# Covering the sheet and helix of bS6m with a three-helix minibinder

The surface at stake is one face of a β-sheet, bordered by a helix and several loops. It belongs to the small ribosomal subunit protein bS6m from the yeast Ogataea, a component of the mitochondrial ribosome. The binder is a 63-residue minibinder with three helices.

The target sequence: MLYELAAIARVANPLAAHVEAKELATTLGKMIIRNNGVVREVIGLGLKPLPKIFKKAGERHFQGSHFVILFDSSSAVQREILRSLKNDPRVIRSFLTKVDDSKNYNAGSSVTRAIKAIKEHGYEKSIPL

The starting design: MSEEFEEMLKYAIKLQSLLESGENEEEFEKVAEEMERRFPGNEEVRRLLRILRILYRLYFSPQ

In silico complex, binder last:
């Protein structure tokens, strides 16, 4: 089954804003592969301000490092992954969606091109990156 | 062609603004649906809307 996991990692050290997000994504990728899954795409969306204050593990968060993982696994592996993230104090928020396999997913840079075009055609606003 | 691309950008900017506020999920989805209808079969639009919807759910869905 195809799943899509989005997550926000806390930033414990402002000087190394992406360290925890990279560690999380690497751990998730290893868990998926070890359980006979496939990682199709990892999208780093970067450090950005949150739209509101999120509270997790007794801490208040005003920013976080965002990423998305598109992967194939059994439903049991997916539930284990989500449970692990919900219990991880480094994970401010997470959201998992089952993706309809009837859709054709391309590993292209379409989102990157659209963001670049937004910046080039008169606006410096970006999709949260 | 340039005119079509500029129209796509207007939708993307509006959706980004709604994503940053989070106060009107109904308007966010209305605008996203309009963009899908305006540019049917456009793969770049489909992928962009997918990412924006994911972020909206990530920010504003109950945990």

In the starting design, helix 3 does most of the work. Leu58 lies among the target's Ala6, Ala7, Ile8, Arg93 and Ser94, while Tyr59 sits beside the target's Ile8, Pro51, Phe54 and His66. Arg47 and Arg50 face the target's Glu41 and Glu4. Helix 1 rests on the target's helix, near Ala117 and Ile118.

Structures and verdicts alike come from computation, not from measured affinities. Each design is compared with the baseline, the best design so far.

## 1. Leu52 to Met and Leu58 to Phe

Both substitutions are in helix 3 of the starting design. Leu52 has no lasting contact with the target. Leu58 is buried against the target's Ala6, Ala7, Ile8, Arg93 and Ser94, and its backbone hydrogen-bonds to Arg93.

The interface after this pair of changes is predicted to be much less stable, so the baseline stands. The model finds no reliable bound arrangement, leaving no new contacts to read. Phe58's bulky, rigid ring may fit poorly where Leu sat.

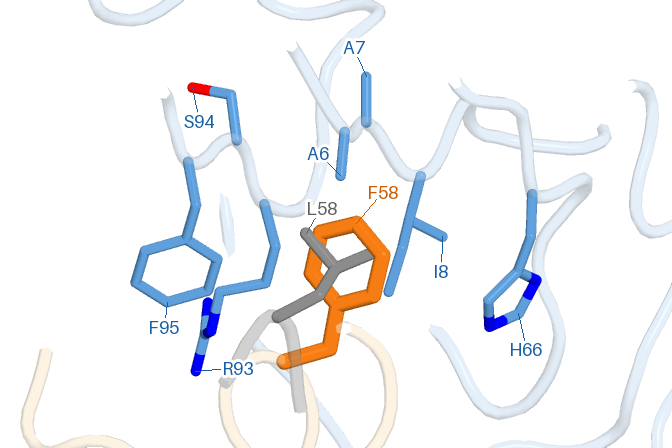
Leu58 to Phe, with the old side chain in gray, the new one in orange and target residues including Ala6, Ile8, Arg93 and Phe95 in blue. Dashes in these pictures mark polar contacts in a single prediction; only those that persist from model to model count as bonds in the text.

## 2. Arg47 to Lys and Leu55 to Ile

Arg47 forms a salt bridge with the target's Glu41 and lies against Val111. Leu55, two turns further along helix 3, rests on the target's Leu45.

With both substitutions in place, contact with the target should strengthen, and this design becomes the baseline. Lys47 keeps the salt bridge and the Val111 contact, and Ile55 stays on Leu45. Nearby, Ile54 now also reaches the target's Ala6 and Phe95. Both changes preserve the character of the side chain, charge in one case and greasiness in the other, but the design cannot say which matters more.

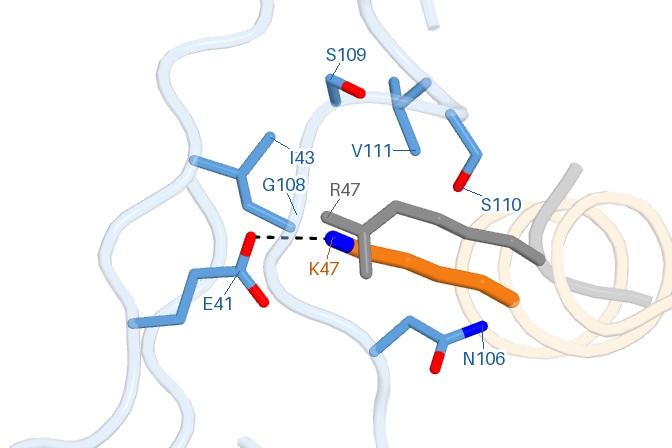
Arg47 to Lys, with target residues including Glu41, Ser110 and Val111.

## 3. Ile55 to Leu and Ser61 to Gly

The first substitution restores the original residue at 55, where Ile sits on the target's Leu45. Ser61, in the tail after helix 3, touches the target's Phe95 and hydrogen-bonds to Arg93 through its backbone.

This pair is worth a look because it is predicted to impair binding, though not drastically; the baseline is kept. The binder shifts, Leu55 only grazes Leu45 and His66, and Gly61 has little left to offer Arg93. Gly has no side chain to place against Phe95, which may contribute.

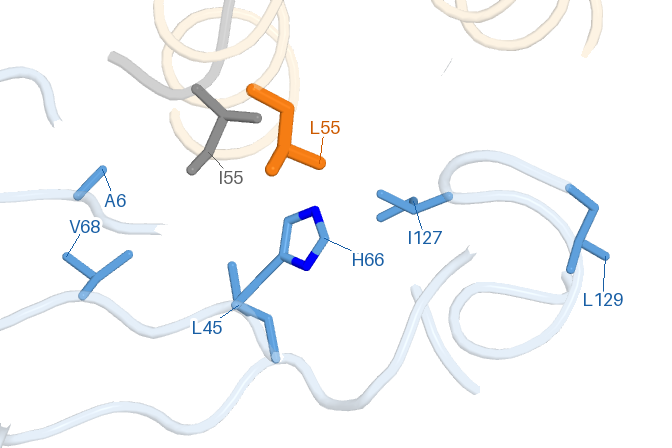
Ile55 to Leu, with target residues including Leu45, His66 and Val68.

## 4. Ile51 to Leu and Ile55 to Asn

Ile51 makes only light contact with a greasy patch of the target that includes Ile43, Leu45 and Val68. Ile55 rests on Leu45.

The interface carrying these two changes is predicted to be far less stable, and the baseline is unchanged. Leu51 turns to the target's Ala107 and Val111, while Asn55 leaves Leu45 for Leu129. Ile54 also loses Ala6 and Phe95. A polar amide is probably a poor replacement for a greasy side chain beside Leu45.

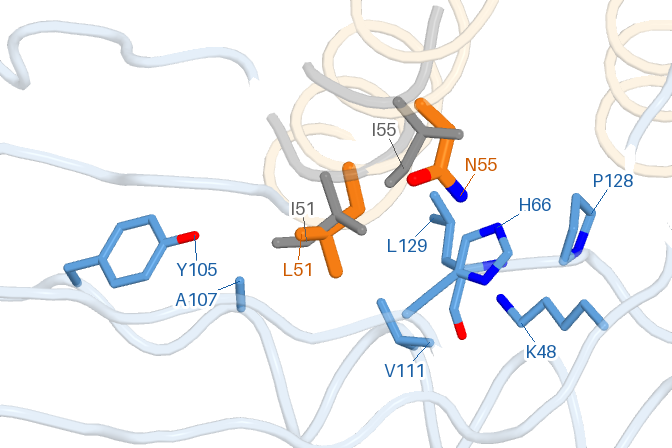
Ile51 to Leu and Ile55 to Asn, with target residues including Ala107, Val111 and Leu129.

## 5. Glu20 to Trp and Leu58 to Asp

Glu20, in helix 1, brushes the target's Pro51, Ser126 and Ile127. Leu58 occupies its usual place among Ala6, Ala7, Ile8, Arg93, Ser94 and now Phe95.

When both are applied, contact with the target should weaken severely, so the baseline remains. No dependable bound arrangement emerges. Asp58 would put a negative charge among mostly greasy neighbors, a likely penalty even with Arg93 close by.

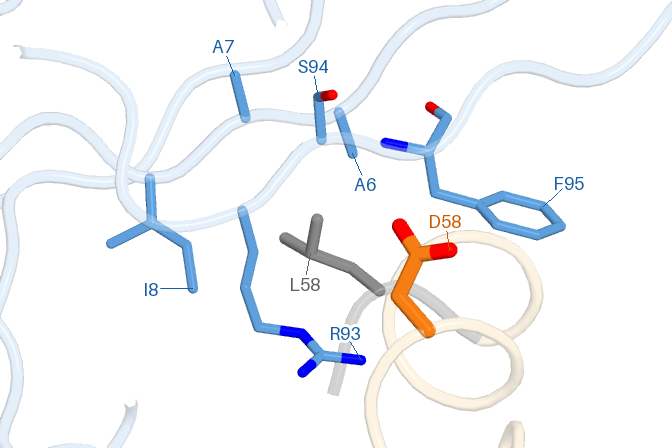
Leu58 to Asp, laid onto the earlier design's pose, with target residues including Ala6, Ile8, Arg93 and Phe95.

## 6. Glu43 to Ala and Tyr59 to Phe

Glu43 has no lasting target contact. Tyr59 lies against the target's Ile8, Pro51, Phe54 and His66, and also hydrogen-bonds to His66.

This combination is worth a look because it is predicted to impair binding badly; the baseline carries on. Phe59 still covers Ile8, Pro51 and His66, but without a hydroxyl it cannot make the hydrogen bond. That loss is the likeliest reason, although Glu43 changed too.

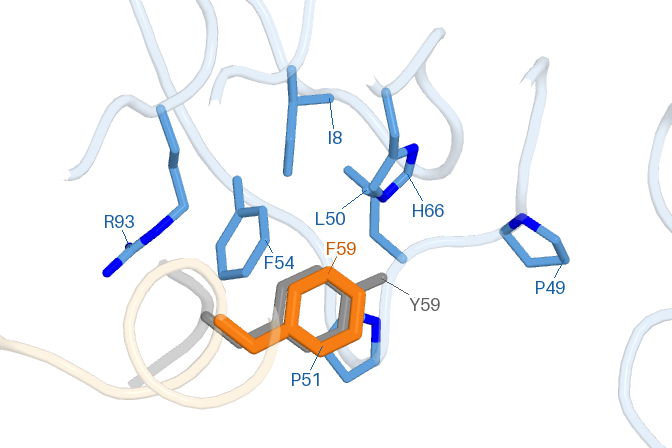
Tyr59 to Phe, with target residues including Ile8, Pro51, Phe54 and His66.

## 7. Glu20 to Leu and Tyr59 to Phe

The same Tyr59 substitution now comes with a different partner. Glu20 brushes the target's Pro51, Ser126 and Ile127, and Tyr59 again holds His66.

The interface after these changes is predicted to be much less stable, and the baseline is retained. The model offers no trustworthy placement this time, so the contacts explain nothing directly. The missing Tyr hydroxyl remains a reasonable suspect.

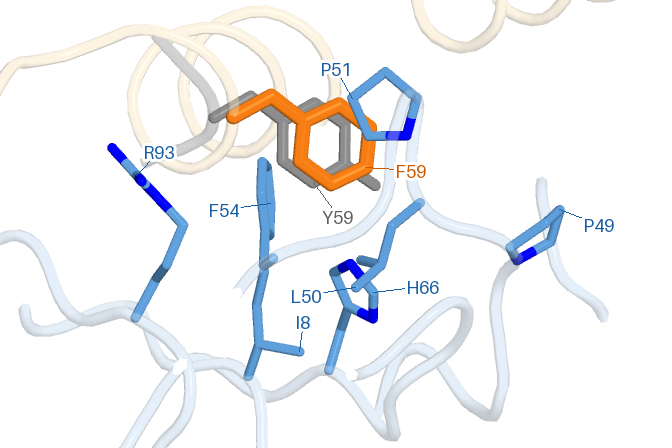
Tyr59 to Phe, with target residues including Ile8, Pro51, Phe54 and His66.

## 8. Arg50 to Ser and Gln63 to Lys

Arg50 lies against the target's Glu4 and Tyr105. Gln63, at the end of the chain, touches Arg93 and hydrogen-bonds to Lys86 and to the backbone of Ser94.

Together, these substitutions should weaken contact with the target substantially, so the baseline holds. Ser50 keeps a hydrogen bond to Glu4 but no longer reaches Tyr105. Lys63 loses Gln63's hydrogen bonds and places its positive charge near that of Arg93, a probable source of repulsion. The two effects cannot be separated.

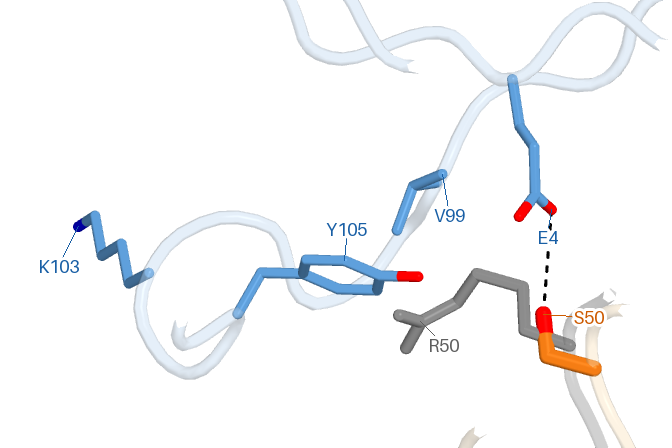
Arg50 to Ser, with target residues Glu4, Val99, Lys103 and Tyr105.

## 9. Gln16 to Thr and Leu58 to Phe

Gln16, in helix 1, hydrogen-bonds to the backbone of the target's Ile127. Leu58 is buried around Ala6, Ile8 and Phe95, as before.

This pair is worth a look because it is predicted to impair binding heavily; the baseline does not change. Again no reliable bound arrangement appears. Phe58 has now fared poorly with two different partners, which fits the idea that its ring is too bulky here.

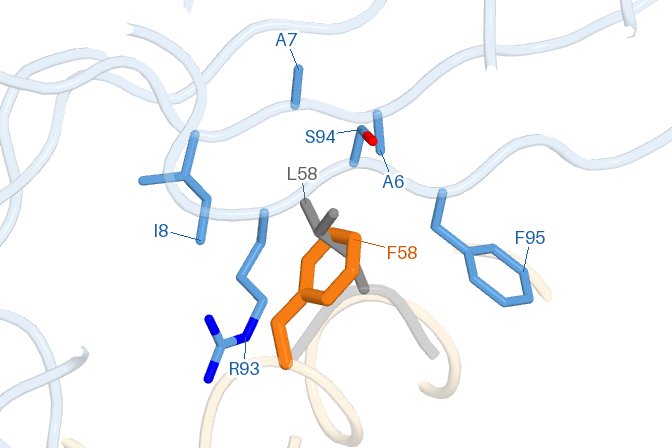
Leu58 to Phe, with target residues including Ala6, Ile8, Arg93 and Phe95.

## 10. Ile54 to Thr and Leu58 to Met

Ile54 touches the target's Glu4, Leu5, Ala6, Phe95 and Thr97. Leu58 fills the neighboring space between Ala6 and Phe95.

The interface with both substitutions is predicted to be more stable, and this design is the new baseline. Thr54 gives up its greasy contacts for a hydrogen bond to Glu4. Met58 keeps every contact Leu58 had, including the backbone hydrogen bond to Arg93. Met is longer and more flexible than Leu, which may ease its fit, but the gain belongs to the pair.

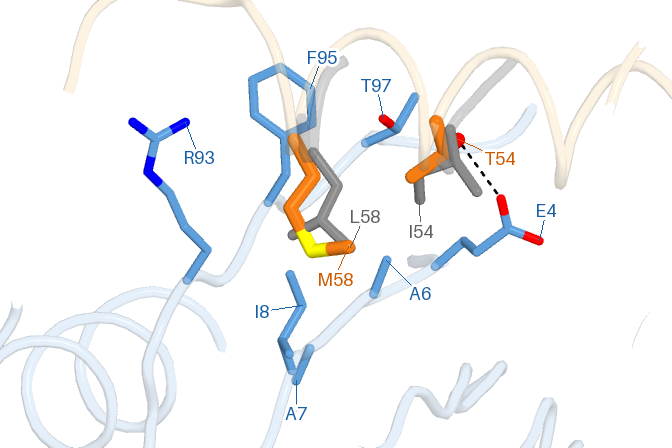
Leu58 to Met and Ile54 to Thr, with target residues including Glu4, Ala6, Arg93 and Phe95.

## 11. Lys30 to Arg and Met58 to Leu

Lys30, in helix 2, has no lasting contact with the target. Met58 sits among Ala6, Ala7, Ile8, Arg93, Ser94 and Phe95.

With these two applied, contact with the target should weaken greatly, so the baseline is kept. Leu58 recovers the same contacts as Met58, and Arg30 still touches nothing. Lys47 does lose its salt bridge with Glu41, but the contacts give no clear reason for so large a drop.

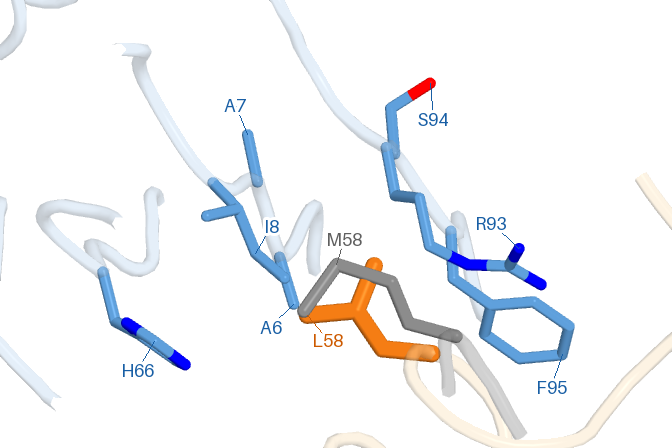
Met58 to Leu, with target residues including Ala6, Ile8, Arg93 and Phe95.

## 12. Leu52 to Ser and Met58 to Leu

Leu52 grazes the target's Ile118. Met58 is in the same pocket as before.

This design is worth a look because the pair is predicted to impair binding strongly; the baseline stays put. The binder shifts, and Ser52 only skims Pro128 and Leu129. Leu58 again reproduces Met58's contacts. Ser52 is small and polar, so it may serve poorly beside Ile118.

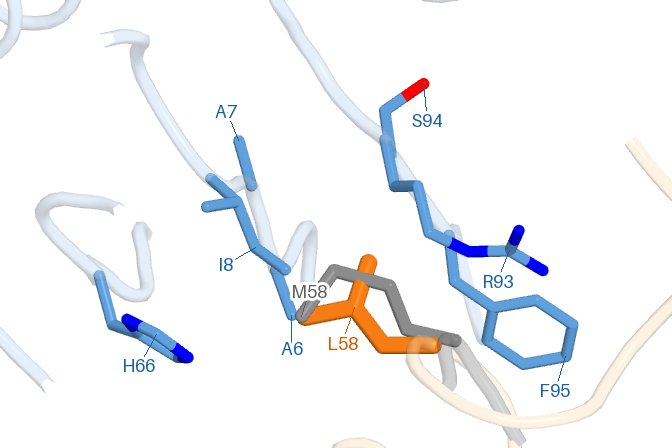
Met58 to Leu, with target residues including Ala6, Ile8, Arg93 and Phe95.

## 13. Glu20 to His and Ile55 to Leu

Glu20 now brushes the target's Pro49, Pro51 and Gly122. Ile55 makes light contact with Leu45.

The interface after both changes is predicted to be much less stable, leaving the baseline as it was. Yet His20 settles against Pro49, Leu50 and Pro51, and Leu55 sits more fully on Leu45. The contacts look richer, so they do not explain the result.

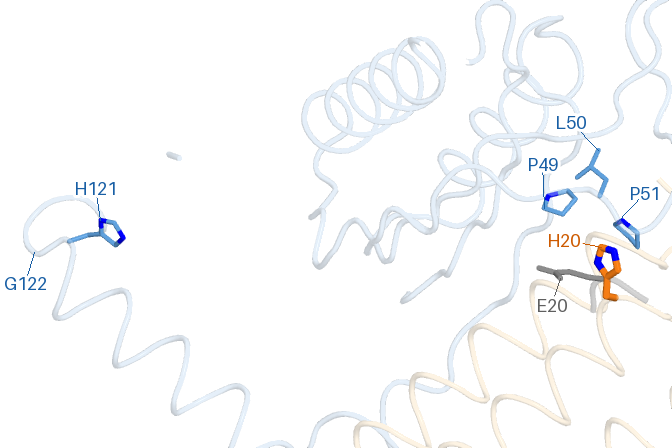
Glu20 to His, with target residues including Pro49, Leu50, Pro51 and Gly122.

## 14. Glu20 to Leu and Ile55 to Phe

Both positions start as in the previous design, with Glu20 near the prolines and Ile55 lightly on Leu45.

Applied together, these substitutions should weaken contact with the target markedly; the baseline persists. Leu20 rests on Pro49, and Phe55 spreads across Ala6, Ile8, Leu45, His66 and Val68. The binder shifts, however, costing Thr54's hydrogen bond to Glu4 and the backbone hydrogen bonds from Met58 and Tyr59 to Arg93. Phe55's size may force that move.

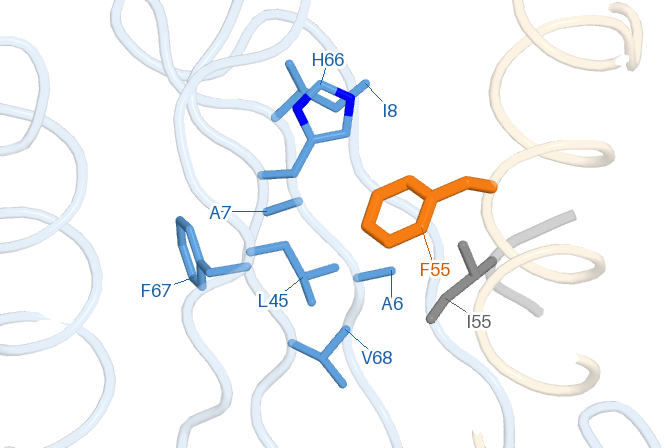
Ile55 to Phe, with target residues including Ala6, Ile8, Leu45, His66 and Val68.

## 15. Ile13 to Leu and Tyr59 to Gly

Ile13, in helix 1, touches the target's His121. Tyr59 covers Ile8, Pro51, Phe54 and His66, with hydrogen bonds to His66 and, through its backbone, to Arg93.

This pair is worth a look because it is predicted to impair binding severely, so the baseline is retained. No credible bound arrangement is found. Gly59 removes the whole aromatic side chain, a likely major loss.

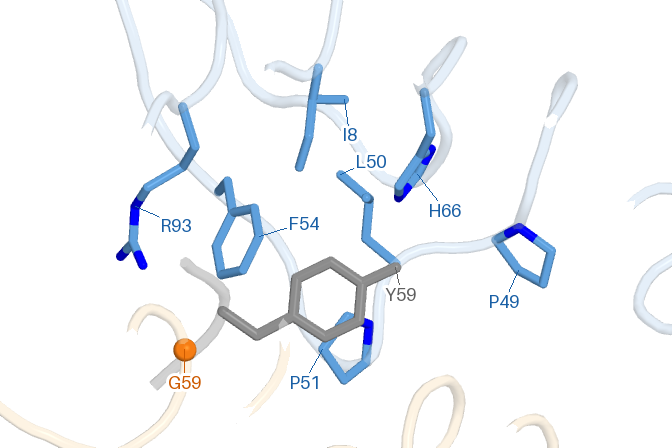
Tyr59 to Gly, laid onto the earlier design's pose, with target residues including Ile8, Pro51, Phe54 and His66.

## 16. Glu44 to Ala and Lys47 to Arg

Glu44 lies against the target's Val111. Lys47 forms the salt bridge with Glu41.

The interface with these changes is predicted to be about as stable as before, and the baseline is not replaced. Ala44 only skims Ser110 and Val111. Arg47 gives up Glu41, but lies on Tyr105 and Asn106 and hydrogen-bonds to the backbone of Asn106. These new contacts may offset the lost salt bridge.

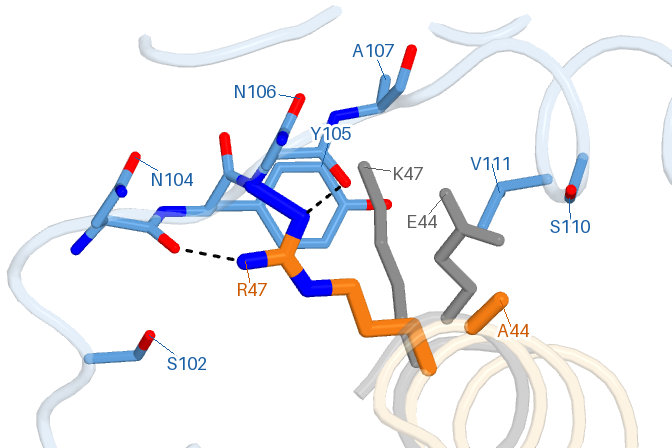
Lys47 to Arg and Glu44 to Ala, with target residues including Tyr105, Asn106, Ser110 and Val111.

## 17. Phe5 to Ala and Leu48 to Ile

Phe5, in helix 1, touches the target's Ser110 and Arg113. Leu48, in helix 3, grazes Ala114 and Ile118.

When both are applied, contact with the target should strengthen, and this design becomes the baseline. Ala5 barely meets Ser110 and Arg113, but Ile48 sits on Val111 and Ala114, and Leu52 gains Ile118. Better greasy contact along the target's helix may outweigh what Phe5 gave up, though the pair was not separated.

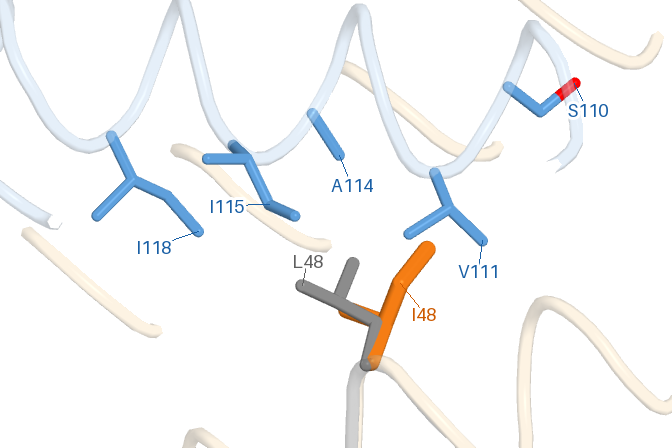
Leu48 to Ile, with target residues including Val111, Ala114 and Ile118.

## The best design and what this target wants

The last design is the best overall, with a predicted interface far better than that of the start. It carries Ala5, Lys47, Ile48, Thr54, Ile55 and Met58.

The final sequence: MSEEAEEMLKYAIKLQSLLESGENEEEFEKVAEEMERRFPGNEEVRKILRILRTIYRMYFSPQ

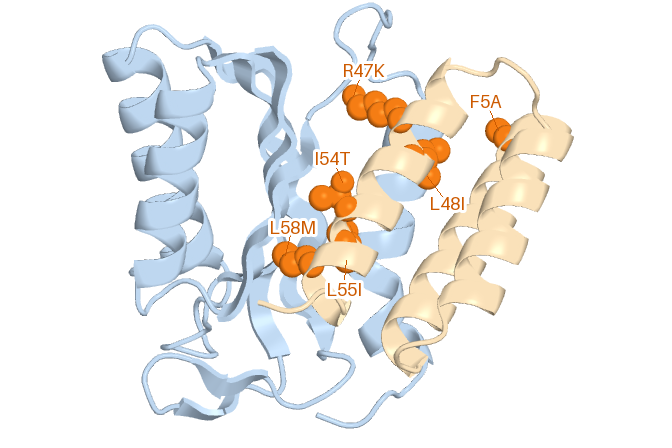
The whole final complex, with the target in pale blue, the binder in pale orange and the side chains that differ from the start as orange spheres.

The predictions favor a helix 3 that matches the sheet closely. Position 58 wants a flexible, greasy side chain among the target's Ala6, Ile8 and Phe95. Met is favored; Phe and Asp fare badly, and returning to Leu does too, always alongside another change. Position 59 wants Tyr, for its ring and its hydrogen bond to His66; neither Phe nor Gly replaces it.

At 55, beside Leu45, the predictions lean toward Ile over Leu, Asn or Phe, though never in isolation. Thr54 suits the edge near Glu4, at least together with Met58. Position 47 accepts Lys or Arg, and a positive charge at 50 appears useful near Glu4. Along the target's helix, Ile48 and Leu52 supply greasy contact.

What to avoid is bulk or charge in the pocket at 58, loss of the Tyr59 hydroxyl, and perhaps extra positive charge at 63, near Arg93. Replacements for Glu20 appear only in designs that fare much worse, but their partners may be to blame. Finally, more contacts do not guarantee a better prediction: Phe55 touches more of the target than Ile55 and still belongs to a much weaker design.